Side-chain changes in a minibinder against a Thermococcus MIP18 family-like protein

The binder covers a largely hydrophobic face of one target helix, along with a neighbouring loop near the end of the chain. The target is a MIP18 family-like domain-containing protein from Thermococcus, and the sequence used may be a single domain of it. All structures and outcomes here are computed, and no affinity has been measured.

Target sequence: MELDSIYELLKTVKEPISGEDIVKLGIVARIVKDNNRIIIYLDLARRAPKSPFEMAVIWTVHAKIVREIVKVLEGKVPEFEIIDNMTLQRYYPIEEV

Starting binder, 89 residues: MRKEIKALIEKLLEIADGNYSPEEIKERIEALKSEIKEALEEVEPSGDPEDLDYVLFLEVMPEMLKENADDKIYRNFAKFELRRFLRRA

The two are predicted to dock like this:
Amino acid sequence: MELDSIYELLKTVKEPISGEDIVKLGIVARIVKDNNRIIIYLDLARRAPKSPFEMAVIWTVHAKIVREIVKVLEGKVPEFEIIDNMTLQRYYPIEEV
Amino acid sequence: MRKEIKALIEKLLEIADGNYSPEEIKERIEALKSEIKEALEEVEPSGDPEDLDYVLFLEVMPEMLKENADDKIYRNFAKFELRRFLRRA
Repeated sequence: MELDSIYELLKTVKEPISGEDIVKLGIVARIVKDNNRIIIYLDLARRAPKSPFEMAVIWTVHAKIVREIVKVLEGKVPEFEIIDNMTLQRYYPIEEV
Repeated sequence: MRKEIKALIEKLLEIADGNYSPEEIKERIEALKSEIKEALEEVEPSGDPEDLDYVLFLEVMPEMLKENADDKIYRNFAKFELRRFLRRA
């Protein structure tokens, strides 16, 4: 799948608070194609508040964004990862036993 | 961060990071809420803004984890950030 097509799918994902698409907001920092694997870098941790209390609330928002990305890509992009652009924390896939 | 607060955050991390079912998470959170209430009653009020922010976090986060207990993506966010809090302390 071409990168442009992946960006179009991601434009359907809205940031829950503003209602704006995550590509327009710059939340999708970059997409990298590595052989047959797609890596989506998100700008979430850099935008997060510093306070532990405020951070606890924003985790719900960030988790919803990641979940919606998985929904639009699942079944269309065979292998992808979602990673934080700053911290390099992997948001998806989640390691299970 | 104060020792009492750190210990409660460690317990919260264990719940978030463990291989528990959503039902087990909810049960452990209810027990932890009671423990948090008792522990914070023994902690003298502090004028330190950082301690207050962690107290507010401990008053909110358990319920949020309980409400999102079946959300593995949310739990992954919580797990990562709780570890970061502990490293800063």

The target helix presents P52 and F53 at one end, W59 and A63 in the middle, and R67 and V70 further along, while the loop supplies Q89 to I94. The binder meets this surface with its third and fourth helices and the loop between them. Every change is in the binder, and each mutant is built on and compared with the running best, initially the starting design.

I73Y with F77W leaves predicted affinity about level. Both positions lie on helix 4. The tyrosine keeps the isoleucine's contacts with target A63, V66, R67 and I94 and reaches V70. The tryptophan stays against target W59, H62 and Y91 but trades A63 and V66 for L44. There appears to be room for larger aromatics here, with no net benefit from the pair.

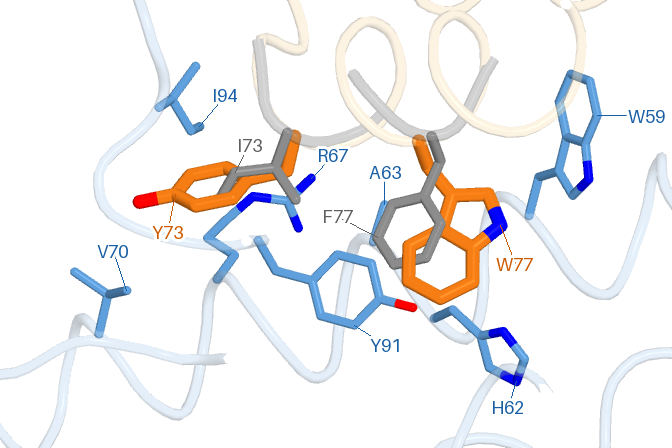
F77W and I73Y near target W59, H62, R67 and Y91, with old side chains in gray, new ones in orange and target residues in blue. Throughout, dashed lines are the polar contacts of just the one model drawn; the text goes by what most predictions agree on, which may be fewer bonds.

The mutant carrying F57L and E81Y also draws level in the prediction. On helix 3, the smaller leucine holds target P52 and A56 but gives up F53 and W59. On helix 4, the tyrosine lies against target M55 and W59, as the glutamate did. The full reach of binder F57 seems dispensable, unless the new ring makes up for it.

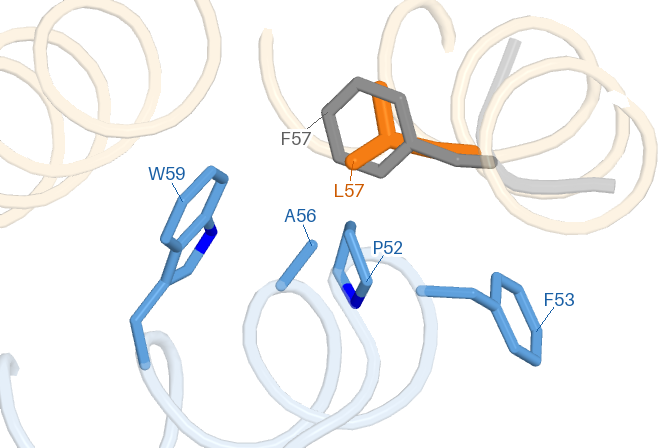
F57L beside target P52, F53, A56 and W59.

Combining V60L, D71L, F77H and F85M sends predicted affinity down sharply. The mutant cannot be placed reliably on the target, so only the old contacts offer clues. D71L removes the charge that paired the binder's loop with target R67, and F77H puts a polar ring among target W59, A63, V66 and Y91. Either could be costly, but neither can be separated from the changes facing target F53 (V60L) and M55 (F85M).

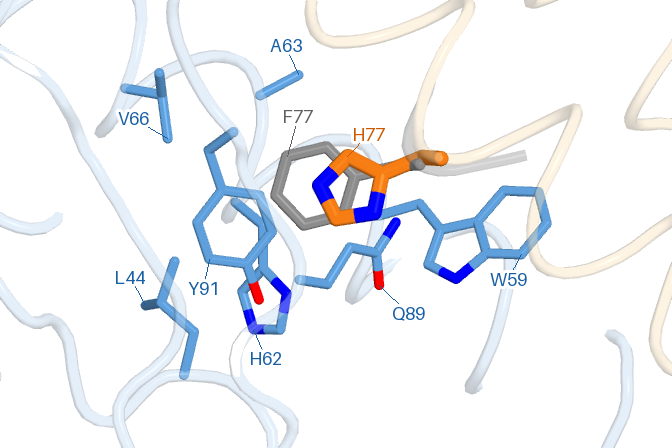
F77H among target W59, H62, A63, V66 and Y91.

With E50V and F85I, predicted affinity hardly moves. Position 50 on helix 3 has no lasting contact in either form. At the far end of helix 4, F85 touched target P52, M55 and W59, and the shorter isoleucine holds none of them. The phenylalanine therefore seems to contribute less than its contacts suggest.

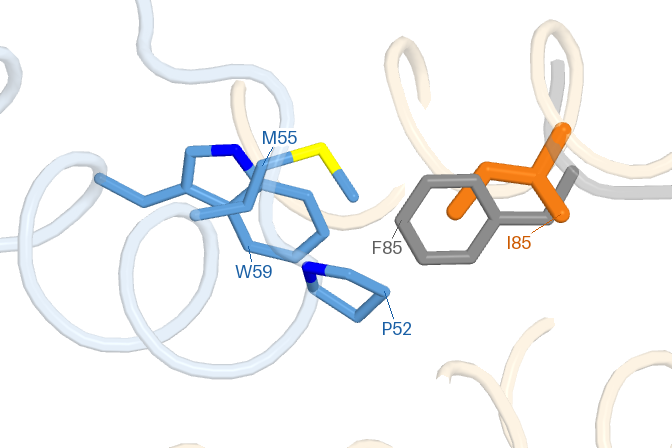
F85I with target P52, M55 and W59.

V60A and K72E together make no appreciable difference to the prediction. Alanine on helix 3 still meets target F53, so a small nonpolar group appears sufficient there. Position 72 only grazes target I94 with either charge, which may be why the reversal is tolerated.

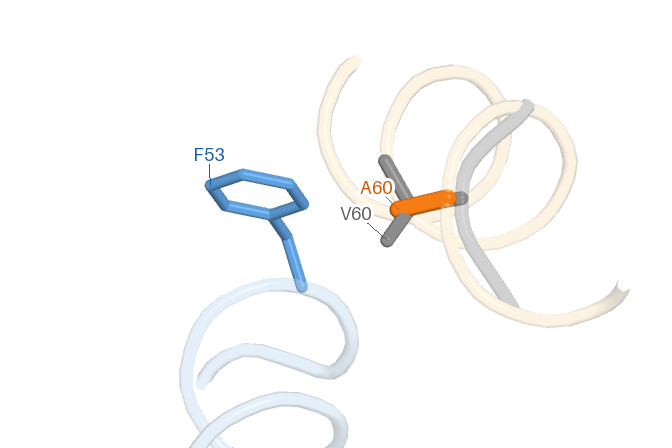
V60A next to target F53.

A mutant with Y54F, V60I, F77P and F80L comes out far behind in the prediction. It has no dependable binding arrangement. The likeliest cause is F77P, since proline removes the ring set between target W59 and Y91 and cannot donate the backbone hydrogen bond that helix 4 needs. The other changes are milder substitutions at positions that faced target P52, F53 and Q89, though their share is unknown.

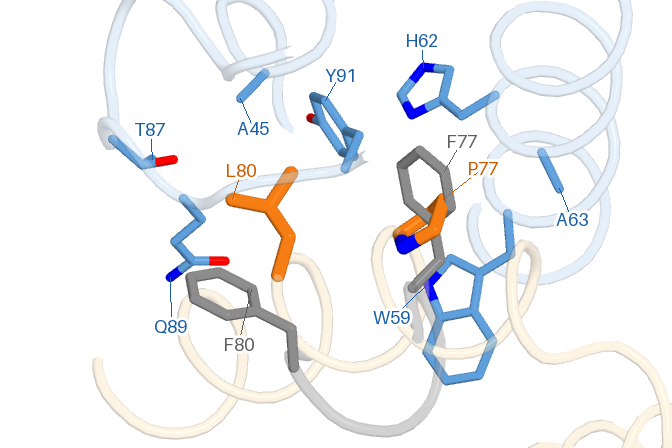
F77P and F80L near target W59, H62, Q89 and Y91.

For K37D with E81A, the predicted result is a tie. Position 37 on helix 2 stays clear of the target. Alanine at 81 loses target M55 but keeps W59, and binder M61 picks up target A56. The glutamate's charge evidently offers little to this nonpolar patch.

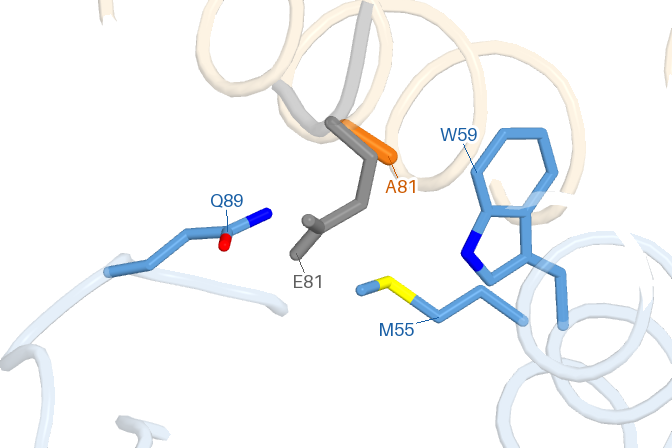
E81A with target M55, W59 and Q89.

E41A, D53S, M64F and K79R together raise predicted affinity by a wide margin. The binder shifts on the target. On helix 3, M64 lay against target A56 and V57, whereas F64 meets W59 and T60. Serine at 53 keeps target P52 and adds M55, while positions 41 and 79 make no persistent contact. Binder I73 now reaches target V70, though binder F57 leaves P52 and F53. A ring beside the target's tryptophan and the removal of a charge from a hydrophobic patch are both plausible gains, but neither is tested alone. This mutant becomes the running best, with all four changes carried forward.

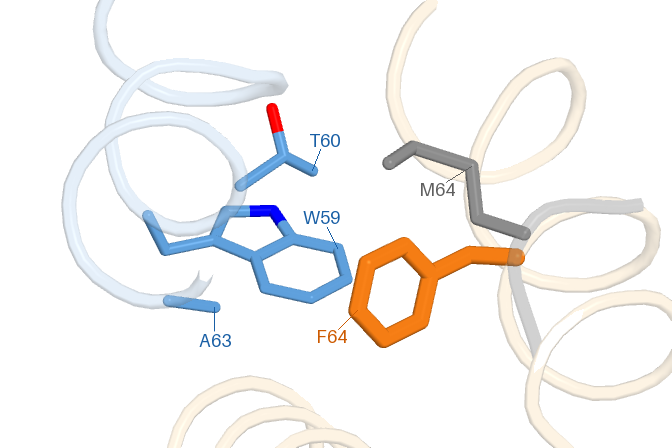
M64F near target W59, T60 and A63, with the old binder laid onto the new pose.

Predicted affinity falls steeply with S53F and I73D. No trustworthy complex emerges. Binder I73 had rested against target V66, R67, V70 and Y92, and aspartate puts a charge on that mostly nonpolar surface, a cost that the nearby arginine may not repay. The phenylalanine may also crowd target P52 and M55, where the small serine fitted.

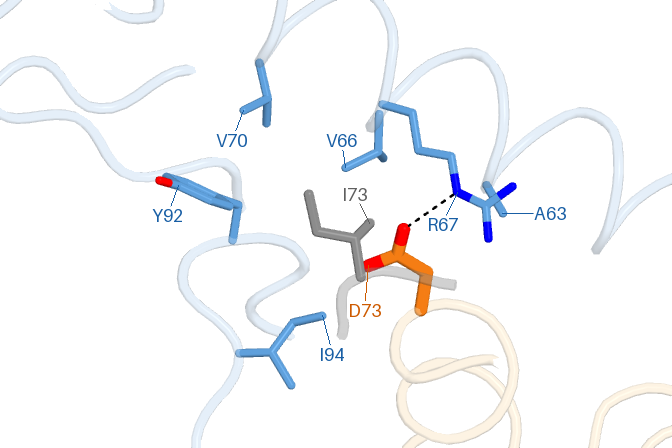
I73D among target V66, R67, V70, Y92 and I94.

The pair F64M and A78P lands far behind the running best in the prediction. The binder shifts again, the restored methionine only brushes target A56, V57 and T60, and binder S53 loses P52 and M55. Proline at 78 touches target W59 more firmly than alanine did, but probably strains helix 4. The result is consistent with a role for binder F64, although the proline could account for much of the drop.

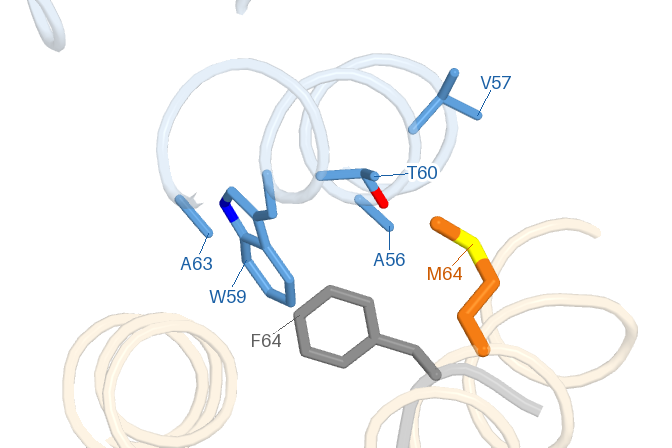
F64M with target A56, V57, W59 and T60.

N76Q with F85M comes out ahead in the prediction. On helix 4, N76 simply lay against target I94, whereas the longer glutamine forms a hydrogen bond to the backbone of Y91. The flexible methionine keeps target M55 and adds P52. Binder S53 also gains a hydrogen bond to the backbone of target F53, and binder Y54 and F57 return to P52. Better anchoring at both the loop and the start of the target helix may explain the rise. Both changes enter the running best.

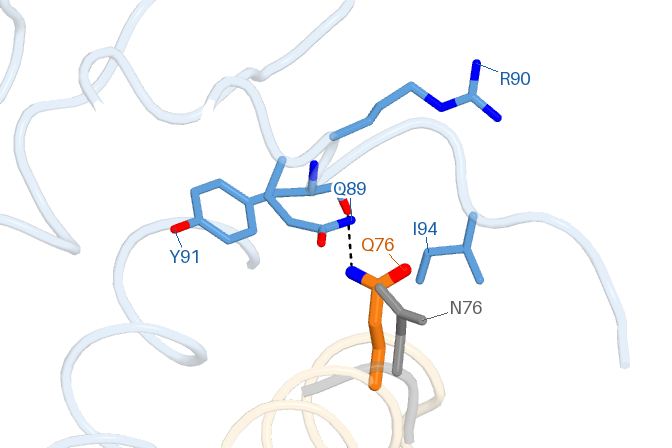
N76Q beside target Q89, R90, Y91 and I94.

Introducing L65F and M85N lowers predicted affinity. On helix 3, L65 only skimmed target W59, and the phenylalanine finds no stable partner. The short, polar asparagine loses target P52 and M55, and the hydrogen bond from binder S53 disappears. Methionine probably suits this patch better, although the earlier F85I mutant lost the contacts at this position without penalty, so the cost may depend on the design or come partly from L65F.

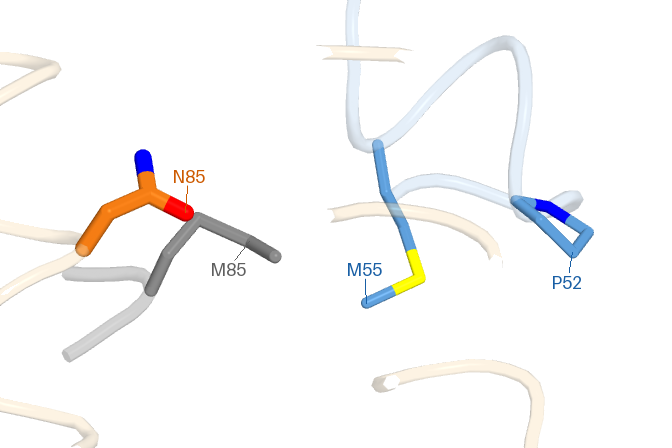
M85N with target P52 and M55.

L56V, Y74F, E81H and M85S produce a large fall in predicted affinity. The valine still meets target F53 and the histidine still meets W59. Without its hydroxyl, the ring at 74 on helix 4 keeps target W59, T60 and A63 but loses K64. Serine at 85 reaches neither P52 nor M55, and the binder's S53 hydrogen bond is lost. The contacts implicate positions 74 and 85 without apportioning the damage.

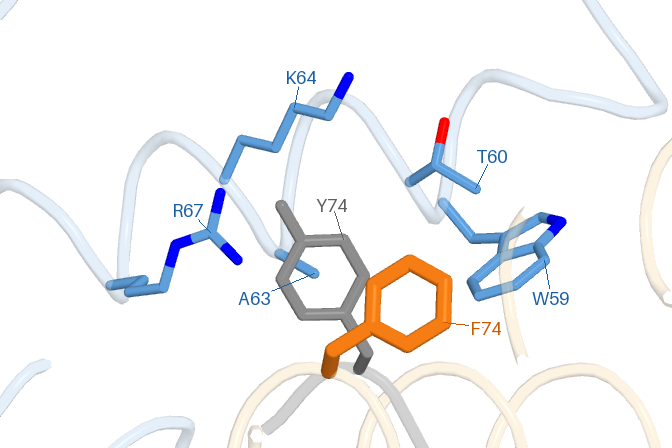
Y74F near target W59, T60, A63 and K64.

The prediction is essentially unchanged by E50W, Y54M, R79Q and R84I. The old side chains touched target P52 (binder E50 and Y54), M55 (R84) and, faintly, V97 (R79), and none of their replacements holds a contact. The S53 hydrogen bond goes too, while binder L52, S53 and F57 pick up target P52, M55 and W59, respectively. These rim contacts seem interchangeable, and losing that hydrogen bond is not always costly.

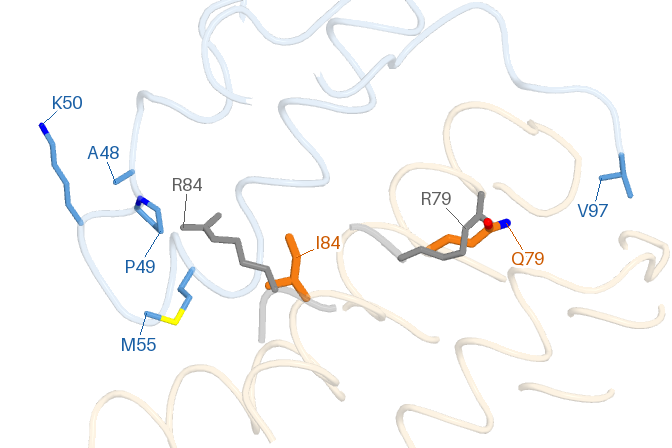
R84I and R79Q with target K50, M55 and V97.

With E50I and Y74W, the mutant trails far behind in the prediction. Isoleucine at 50 loses target P52, and the S53 hydrogen bond is again absent, but both losses were tolerated in the preceding mutant. That points to position 74, where tryptophan keeps target T60, A63 and K64 but exchanges W59 for R67. The bulkier ring may fit poorly against this part of the helix.

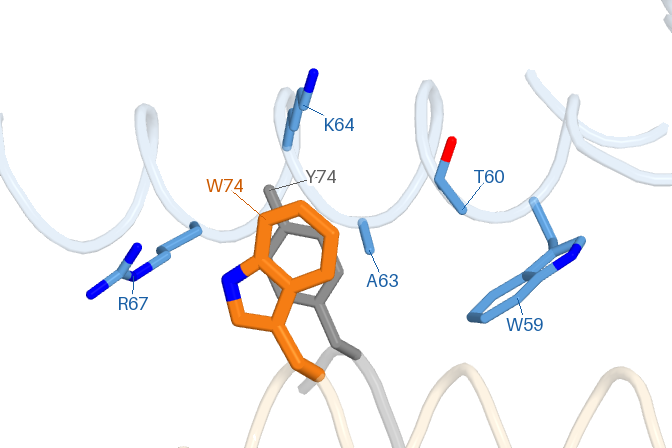
Y74W with target W59, T60, A63, K64 and R67.

Y74V and R84K bring predicted affinity down heavily. Valine makes only glancing contact with target W59 and A63 and no longer reaches T60 or K64. Lysine at 84 loses target M55, as the isoleucine did without harm, so position 74 is again the stronger suspect. Phenylalanine, tryptophan and valine there all accompany large losses, suggesting that the site favors tyrosine's particular size and polar tip.

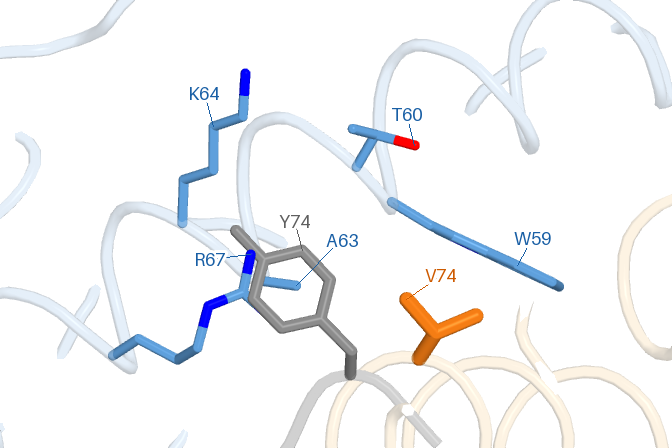
Y74V beside target W59, T60, A63 and K64.

Predicted affinity rises with P62S and E81A. Position 62 has no sustained target contact before or after, and alanine at 81 touches target W59 as glutamate did. Elsewhere, binder F57 gains target M55, F64 moves from A56 and V57 to A63, and I73 gains Y92. The changed residues' own contacts do not explain the result. Since E81A appeared earlier in a level mutant, removing a proline from helix 3 may be what lets the binder settle, though the background also differs. Both changes are kept in the running best.

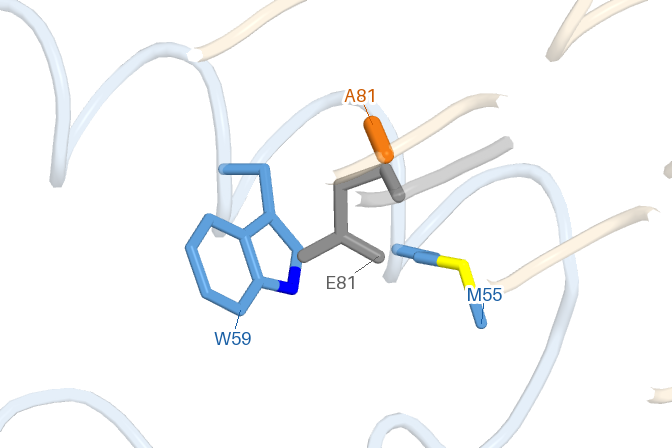
E81A with target M55 and W59.

K72Q with R88Y comes out neither ahead nor behind in the prediction. Glutamine lies more closely against target I94 than lysine did, and tyrosine takes over the arginine's contact with M55. Both sit at the ends of the contact strip on helix 4, where side-chain identity appears to matter little.

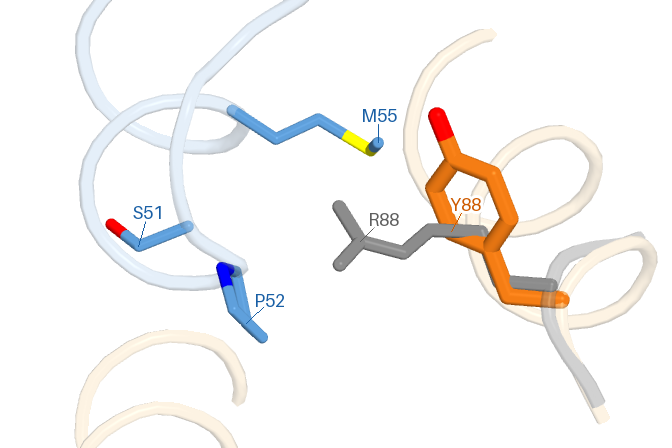
R88Y near target S51, P52 and M55.

F57L combined with V60E falls far behind in the prediction. The leucine keeps target P52 and A56 but loses M55. Binder V60 had covered target F53 and A56, and the glutamate retains only a slight touch on A56. The S53 hydrogen bond and the contact of binder F64 with target A63 also go. Because F57L and V60A each appeared in level mutants of the starting design, a charge facing this hydrophobic patch is the more likely cause.

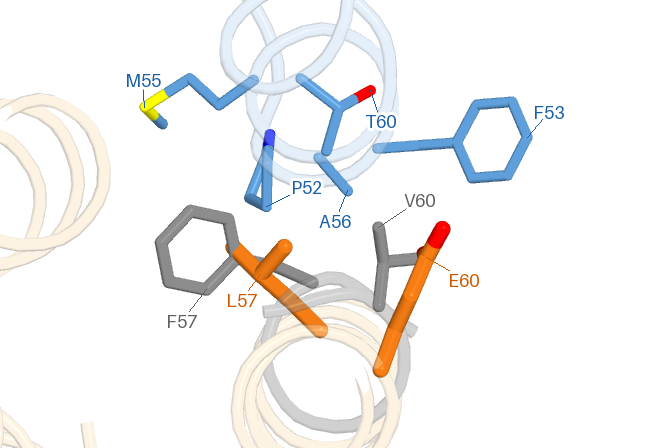
F57L and V60E with target P52, F53, M55 and A56.

The overall best is the mutant that added P62S and E81A, which also carries E41A, D53S, M64F, N76Q, K79R and F85M. It comes out far ahead of the starting design in the prediction, and its interface is modelled with confidence.

Final binder: MRKEIKALIEKLLEIADGNYSPEEIKERIEALKSEIKEALAEVEPSGDPEDLSYVLFLEVMSEFLKENADDKIYRQFARFALRRMLRRA

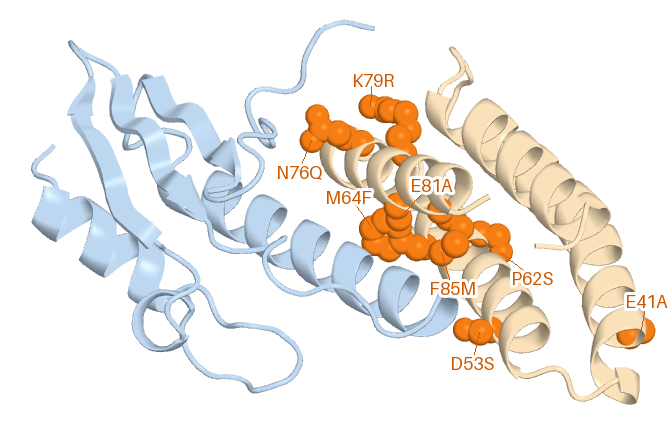
The whole final complex, with the target in pale blue, the binder in pale orange and side chains that differ from the start as orange spheres.

The predictions favor a binder that covers the middle of the target helix with aromatic rings. Binder F77 lies between target W59 and Y91, where tryptophan also seems acceptable. F64 sits against target T60 and A63, and Y74, for which no tested replacement held up, meets A63, K64 and R67. Position 73 suits a large hydrophobic side chain facing target V70 and I94. Around target P52, F53, M55 and A56, the favored binder residues are serine at 53, a hydrophobic residue at 57, a small nonpolar one at 60 and methionine at 85, with alanine at 81 enough beside W59. Polar anchors lie at the edges, where binder D71 pairs with target R67 and binder Q76 and S53 bond to the target backbone. Binder positions 50, 54, 72, 79, 84 and 88 appear permissive.

The predictions disfavor acidic residues at binder positions 60 and 73, short polar ones at 85, a bulky one at 53, histidine at 77 and proline within the contacting helices. Every mutant combines changes, so these preferences for individual positions remain inferences.